Refining a nanobody against a Deinococcus SH3 protein

The target is ligand-binding protein SH3 from Deinococcus, possibly just one domain of it. The site spans several strands and loops, with a mix of nonpolar, polar and positively charged side chains.

Target sequence: MKRFLMLAVLLSTAAQAATGVMTSNVNLRRTASASGIVLTVIPKGTSLTVACTGSWCRTTYKGQSGYVAKSLVRMQTATTSLSTPPQPAQRAEVVYANCTAAKAAGAAPIMRGQPGYRPKLDRDNDGVACE

Starting nanobody sequence: QVQLVESGGGMVQPGGSLRLSCAASGFTIYEYDMAWVRRAPGKGPEWVSTIFAFSSITYYADSVKGRFTISRDNAKNTLYLQMNSLKPEDTALYYCARGNPSYGFFRGRAYDYWGQGTQVTVSS

This is the structural model for those sequences.
């Protein structure tokens, strides 16, 4: 009797966090759909923390959360600060040099486990950086 | 009146599984970012996972990727966390949290309502 071997394909469906720059004026939509209601327009050149999967990125602009088309976002896959030589293959990691940078990107305060958290940024070691 | 009530915690051996539930009332769960946050003994809060408003898009902390699955049932207005391959370091009080739409989901103050928490203990 042959055992039926189900090959489980692990799909990486989870969003990837990064700093992203709008390459044009971009609609911020309520839903992750080209037909989603437009909440506002994000100007070209705006830099935001985004969480992307498939064709859409979740983000927040001026206190309004929604979705932008991933194709209109230039992703930063490396830090904007100097990095050490041992950086392996390029990854969508979020790294802030200091709390001023994290606040400017709209990421602060940063809870441990969230993208951009580092113990260096959590001066009182309470699990929340850049308070 | 917004309420979040977690359940499904308990004791389990390493490698075991648990499913946490968070019953929400006073709002429509689909319309908010919803998150699980945990607090291990003697430690500050740690974000675990988020499911985003008006979508099925999910996001996980590196420490739980591939082991935990966040989901919701809109008809029951209930959030879930399926936890597989549990480790002793997963021992914590697990909170359900509602995202505040005025803040980005990466902010520590991004949650305006919290449940009471449900205890998960992973020990041999």

The binder meets this site with its framework and its three variable loops, CDR1, CDR2 and CDR3. Numbering runs sequentially along each chain and follows no antibody scheme. All structures and binding outcomes here are computed predictions, and none has been measured. Each trial makes one replacement in the template, the best design so far.

1. Problem: Does G to P at position 104 make a worse binder than the template? Solution: Yes, it is predicted to be worse. In CDR3, glycine only grazes target T60, while proline rests against it. Proline also restricts the backbone, which may cost more here than the contact gains.

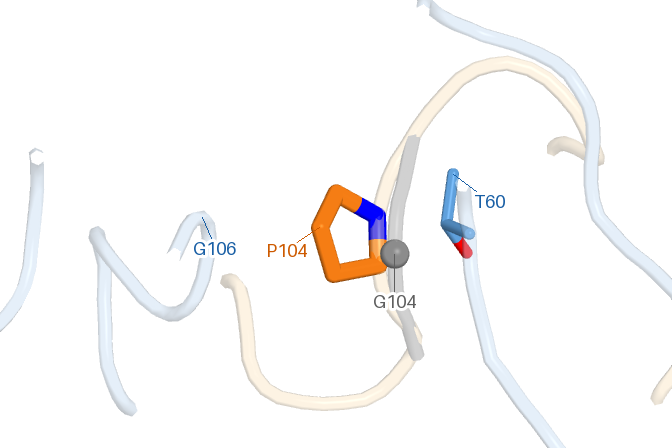
G to P at position 104 near target T60 and G106, with the old side chain gray, the new one orange and target residues blue. Only one of the repeated predictions is pictured each time, with dashes for its possible hydrogen bonds; the text goes by what most predictions agree on, which may be fewer bonds.

2. Problem: How does Y to R at position 59 change binding? Solution: It sharply erodes predicted binding. The CDR2 tyrosine lies against target A15, Q16, A17 and P115 and hydrogen bonds to the A17 backbone. The variant cannot be placed reliably, suggesting that a flexible, charged chain is a poor substitute for the ring.

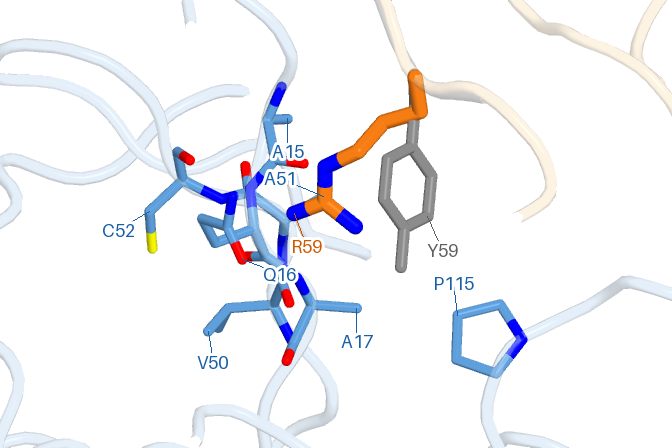
Y to R at position 59, overlaid on the template's pose, with target A15, Q16, A17 and P115.

3. Problem: What is the verdict on S to F at position 55? Solution: Highly detrimental, by prediction. This CDR2 serine touches and hydrogen bonds to target Y67. Phenylalanine lacks the hydroxyl and may be too bulky, though the variant has no dependable structure to confirm that.

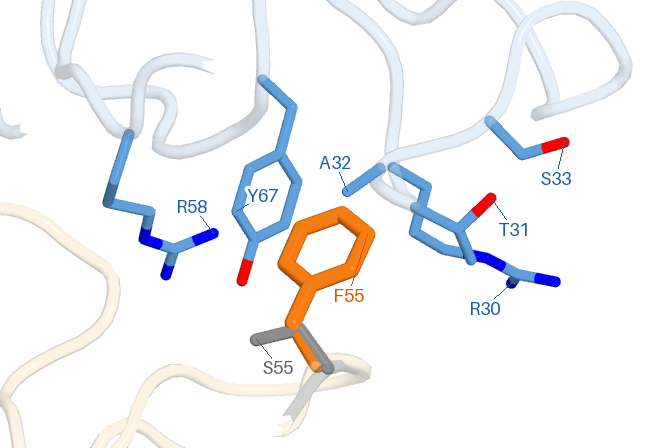
S to F at position 55, overlaid on the template's pose, with target R30, T31, R58 and Y67.

4. Problem: With R to S at position 107, is the complex more or less stable? Solution: More stable, as modelled, and S107 joins the template. The CDR3 arginine lies along target G106 through P109 and hydrogen bonds to the A108 backbone. Serine only brushes that region, and binder Y59 loses its hydrogen bond to target A17. Lost contacts do not explain the gain; perhaps a small residue lets the loop settle.

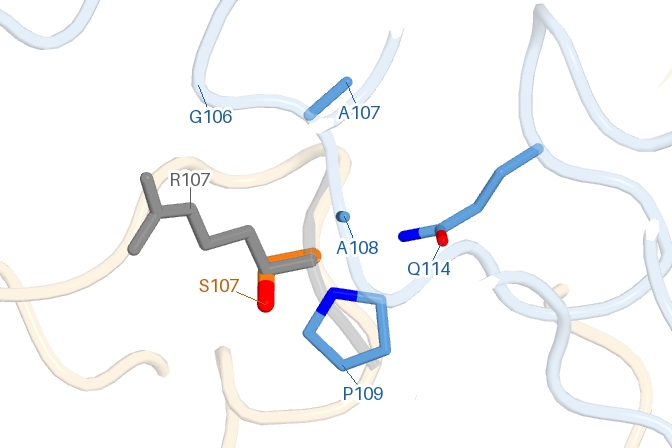
R to S at position 107, with target G106 through P109 and Q114.

5. Problem: What is the binding outcome of R to N at position 109? Solution: Predicted binding is impaired. Both CDR3 residues lean on target P109, and binder S107 even gains a hydrogen bond to the target A108 backbone. The contacts leave the decline unexplained.

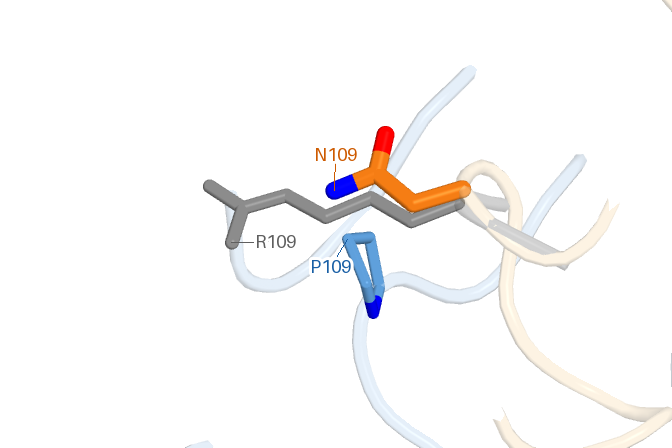
R to N at position 109, beside target P109.

6. Problem: Does F to E at position 54 make a worse binder? Solution: Yes, it is expected to be worse. Glutamate keeps this CDR2 position's contacts with target R30 and T31 and adds a salt bridge to R30. That charge pair may not repay the cost of losing the ring and stripping water from a carboxylate.

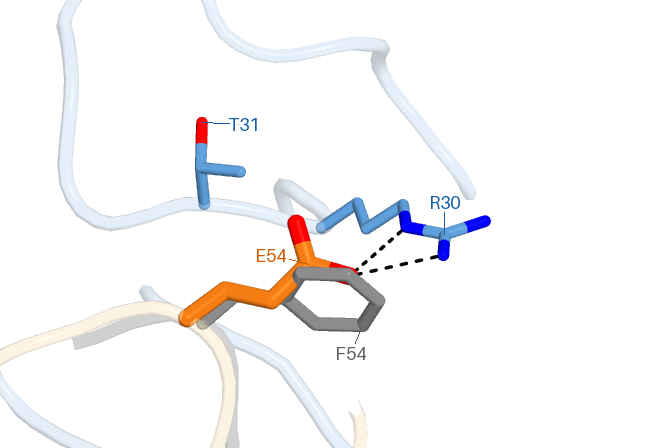
F to E at position 54, with target R30 and T31.

7. Problem: What does S to Y at position 107 do to binding? Solution: It weakens predicted binding. Serine lightly touches target A107, A108, P109 and Q114, whereas tyrosine finds no consistent partner. Although binder Y59 regains its hydrogen bond to target A17, bulk again seems unhelpful at 107.

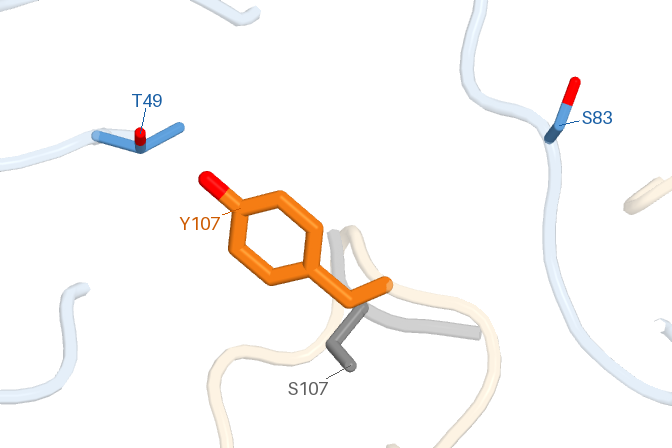
S to Y at position 107, with the template overlaid on the variant's pose and target T49 and S83 drawn.

8. Problem: What is the verdict on F to W at position 52? Solution: The prediction is strongly detrimental. The CDR2 phenylalanine sits against target A51 and R58. With tryptophan, no trustworthy binding arrangement emerges, possibly because the double ring outgrows the space.

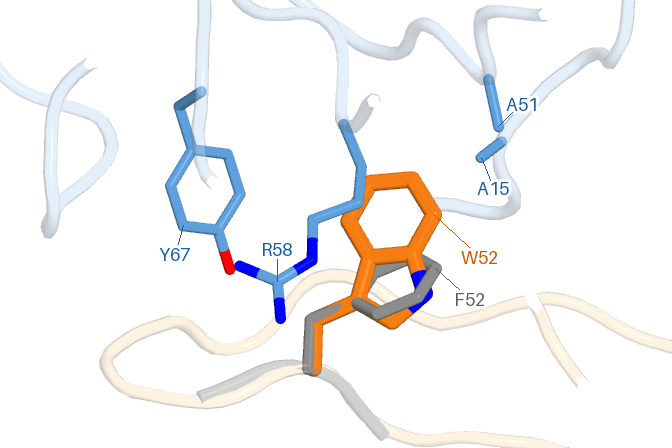
F to W at position 52, with target A15, A51, R58 and Y67.

9. Problem: Does F to Y at position 54 make the complex more or less stable? Solution: More stable, by prediction, so Y54 is carried forward. The ring still meets target R30 and T31, and its hydroxyl may suit those polar surroundings. Elsewhere, binder Y59 recovers its hydrogen bond to target A17, while binder F105 loses contact with target A51.

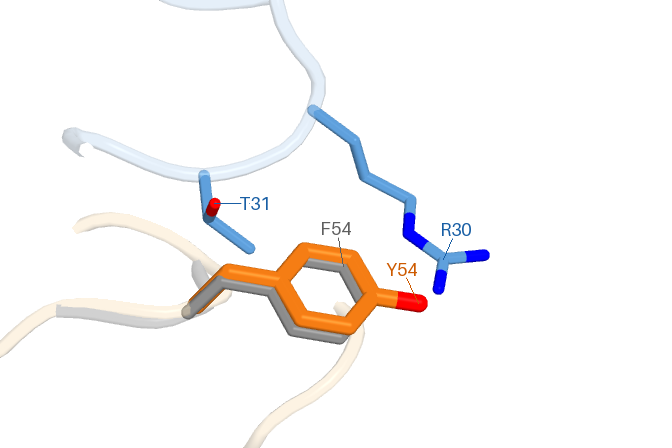
F to Y at position 54, with target R30 and T31.

10. Problem: How does binding fare with F to Y at position 52? Solution: Predicted binding is severely impaired. Tyrosine keeps target R58 but loses A51, and contacts shift around binder F105 and F106. Taken with the tryptophan result, this suggests a snug fit with little room even for a hydroxyl.

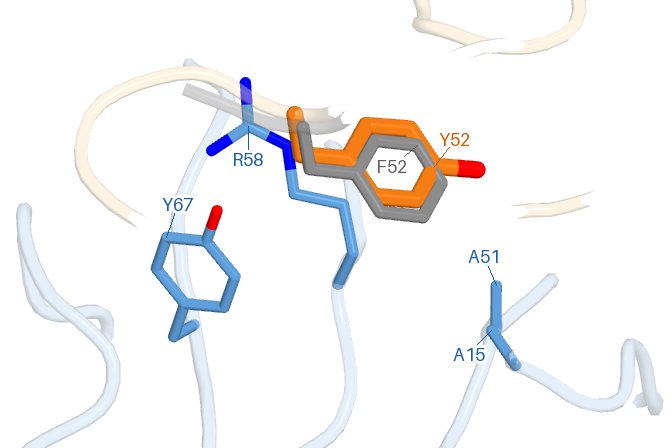
F to Y at position 52, with target A15, A51, R58 and Y67.

11. Problem: Is I to A at position 57 worse than the template? Solution: Yes, modelled binding is weaker. The CDR2 isoleucine spans target T53 and Y67, but alanine reaches only T53. Binder S55 and Y59 also lose hydrogen bonds to the target, so isoleucine may brace its neighbours.

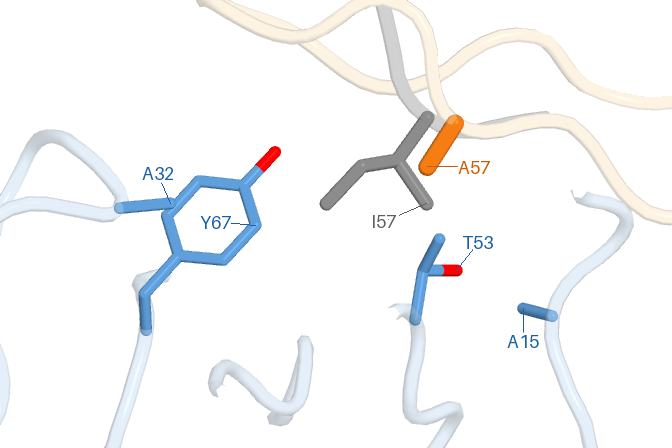
I to A at position 57, with target A15, A32, T53 and Y67.

12. Problem: How does T to K at position 58 affect binding? Solution: It erodes computed binding. This CDR2 position keeps its backbone hydrogen bond to target A15, but binder Y59 loses its bond to target A17. That loss also accompanies the gain in trial 4, so it is an incomplete explanation.

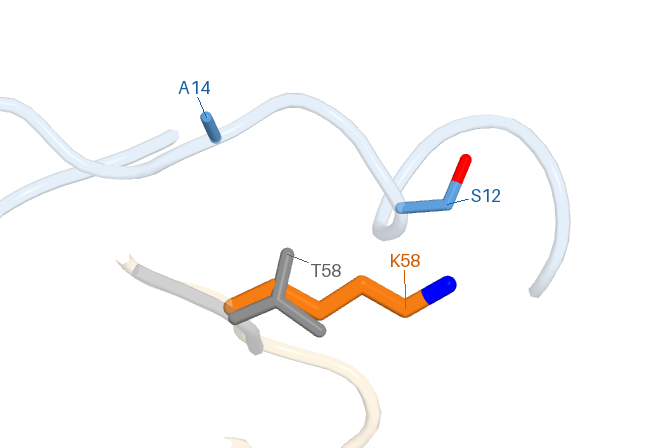
T to K at position 58, with target S12 and A14.

13. Problem: What is the verdict on R to Y at position 109? Solution: Detrimental, as predicted. Tyrosine rests on target P109, as arginine and asparagine do. Arginine's charge or reach may matter, but the contacts do not distinguish the three.

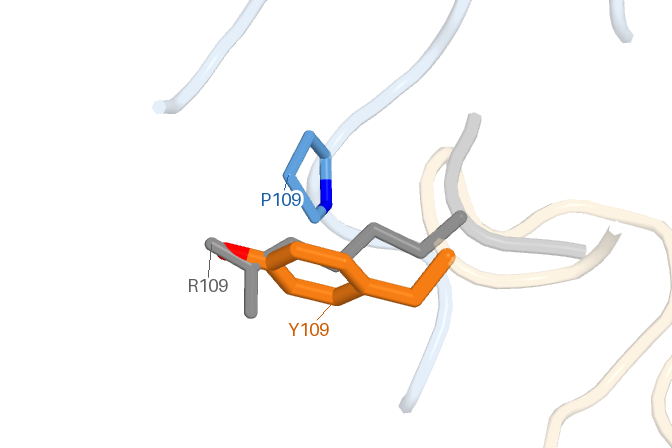
R to Y at position 109, beside target P109.

14. Problem: With G to P at position 104 in the current template, is the complex more or less stable? Solution: It is predicted to be more stable, and P104 is kept. Glycine skims target T60 and S65, while proline settles on T60. Binder F105 gains target V50, A51 and R58, although binder F106 loses target A17 and V50, and binder Y59 loses its hydrogen bond. The same replacement loses in trial 1, so S107, Y54 or both apparently change what the loop can accommodate.

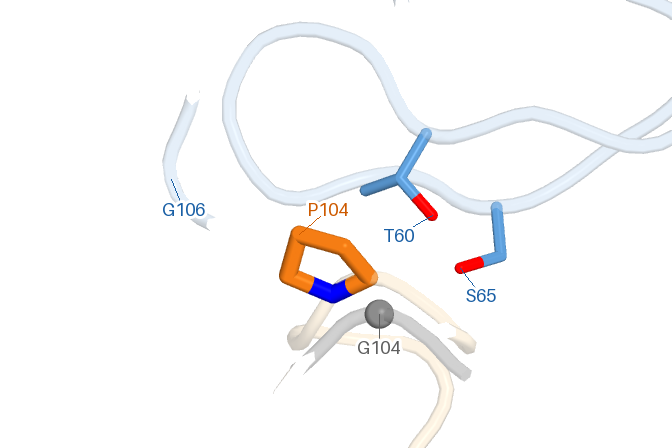
G to P at position 104, with target T60, S65 and G106.

15. Problem: What is the binding outcome of F to L at position 106? Solution: Modelled binding is greatly impaired. In CDR3, leucine keeps target T49 and P115 and adds a backbone hydrogen bond to target Q114, but loses target A107. Binder P45, P101 and S107 also lose contacts, suggesting that the ring supports the wider interface.

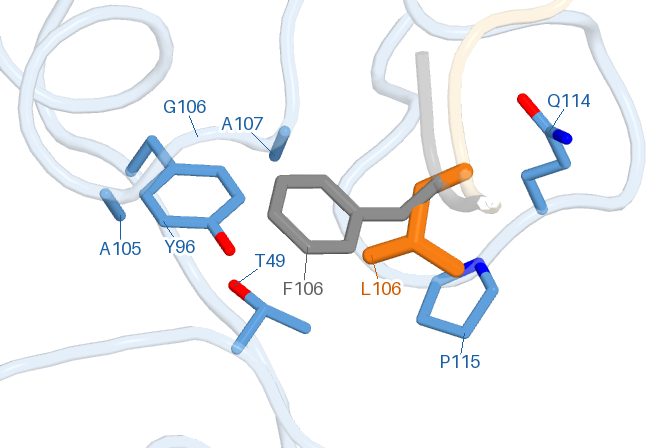
F to L at position 106, with target T49, A107, Q114 and P115.

16. Problem: Does Y to N at position 54 make a worse binder? Solution: Yes, predicted binding drops. Asparagine still touches target T31 but no longer R30. As with glutamate, polarity alone seems unable to replace an aromatic face beside that arginine.

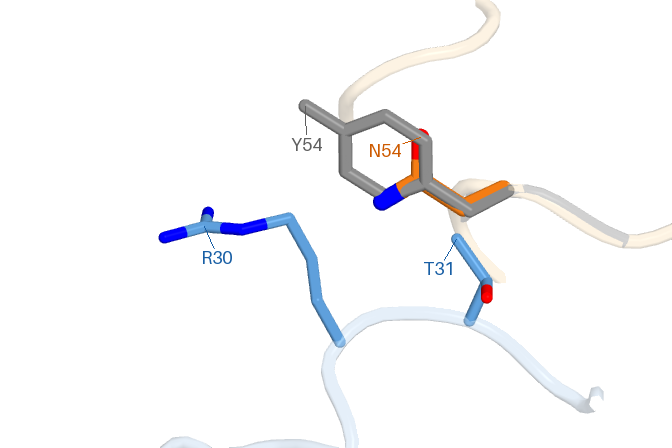
Y to N at position 54, with target R30 and T31.

17. Problem: How does D to E at position 33 change binding? Solution: It greatly weakens predicted binding. This CDR1 position keeps its salt bridge to target R58 and adds packing against it, so the contacts do not explain the fall. The extra methylene may disturb an arginine that binder F52 and F105 also touch.

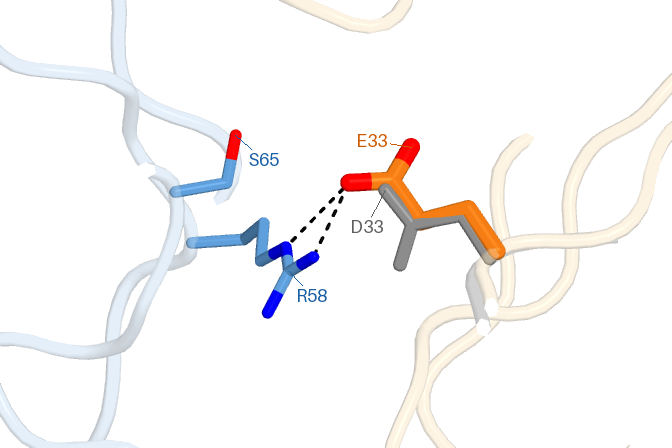
D to E at position 33, with target R58 and S65.

18. Problem: What is the verdict on S to L at position 102? Solution: About neutral in the prediction, and the template keeps serine. This CDR3 residue grazes target T60 and G63, and leucine grazes only G63, so neither seems to contribute much.

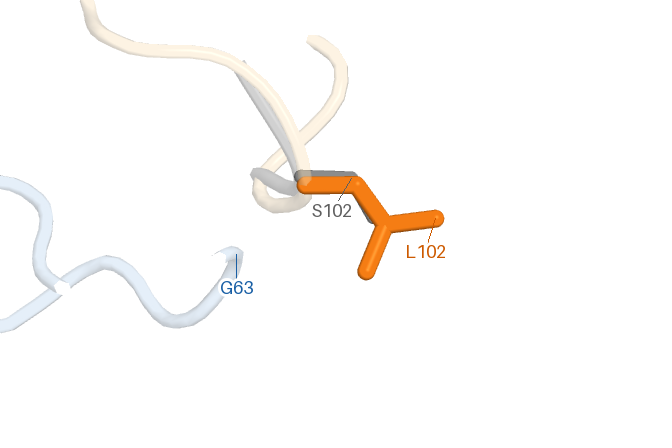
S to L at position 102, beside target G63.

The best design comes from trial 14 and combines R to S at position 107, F to Y at position 54 and G to P at position 104. It is predicted to bind far better than the start, with a confidently modelled interface.

Final sequence: QVQLVESGGGMVQPGGSLRLSCAASGFTIYEYDMAWVRRAPGKGPEWVSTIFAYSSITYYADSVKGRFTISRDNAKNTLYLQMNSLKPEDTALYYCARGNPSYPFFSGRAYDYWGQGTQVTVSS

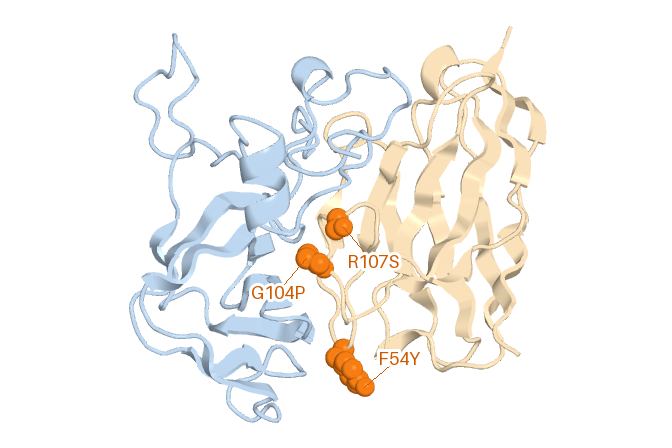
The final complex, with the target pale blue, the binder pale orange and the replaced side chains as orange spheres.

What does this target want? Around target R58, the predictions favor a short acid at binder position 33 and phenylalanine at 52. Elsewhere in CDR2, they favor an aromatic ring at 54, preferably tyrosine, small polar S55 and branched I57 against target Y67, threonine over lysine at 58, and tyrosine at 59.

In CDR3, they favor aromatic F106, a small residue at 107 and arginine at 109, with proline at 104 helping once Y54 and S107 are present. Binder F105 also carries contacts, as do framework V37, P45 and W47 against target M111, but these positions are untested.

The predictions argue most strongly against enlarging binder positions 33, 52 or 55 and against removing the rings at 59 or 106. They also caution against judging by contacts alone, since a new salt bridge or a conservative replacement can still weaken predicted binding.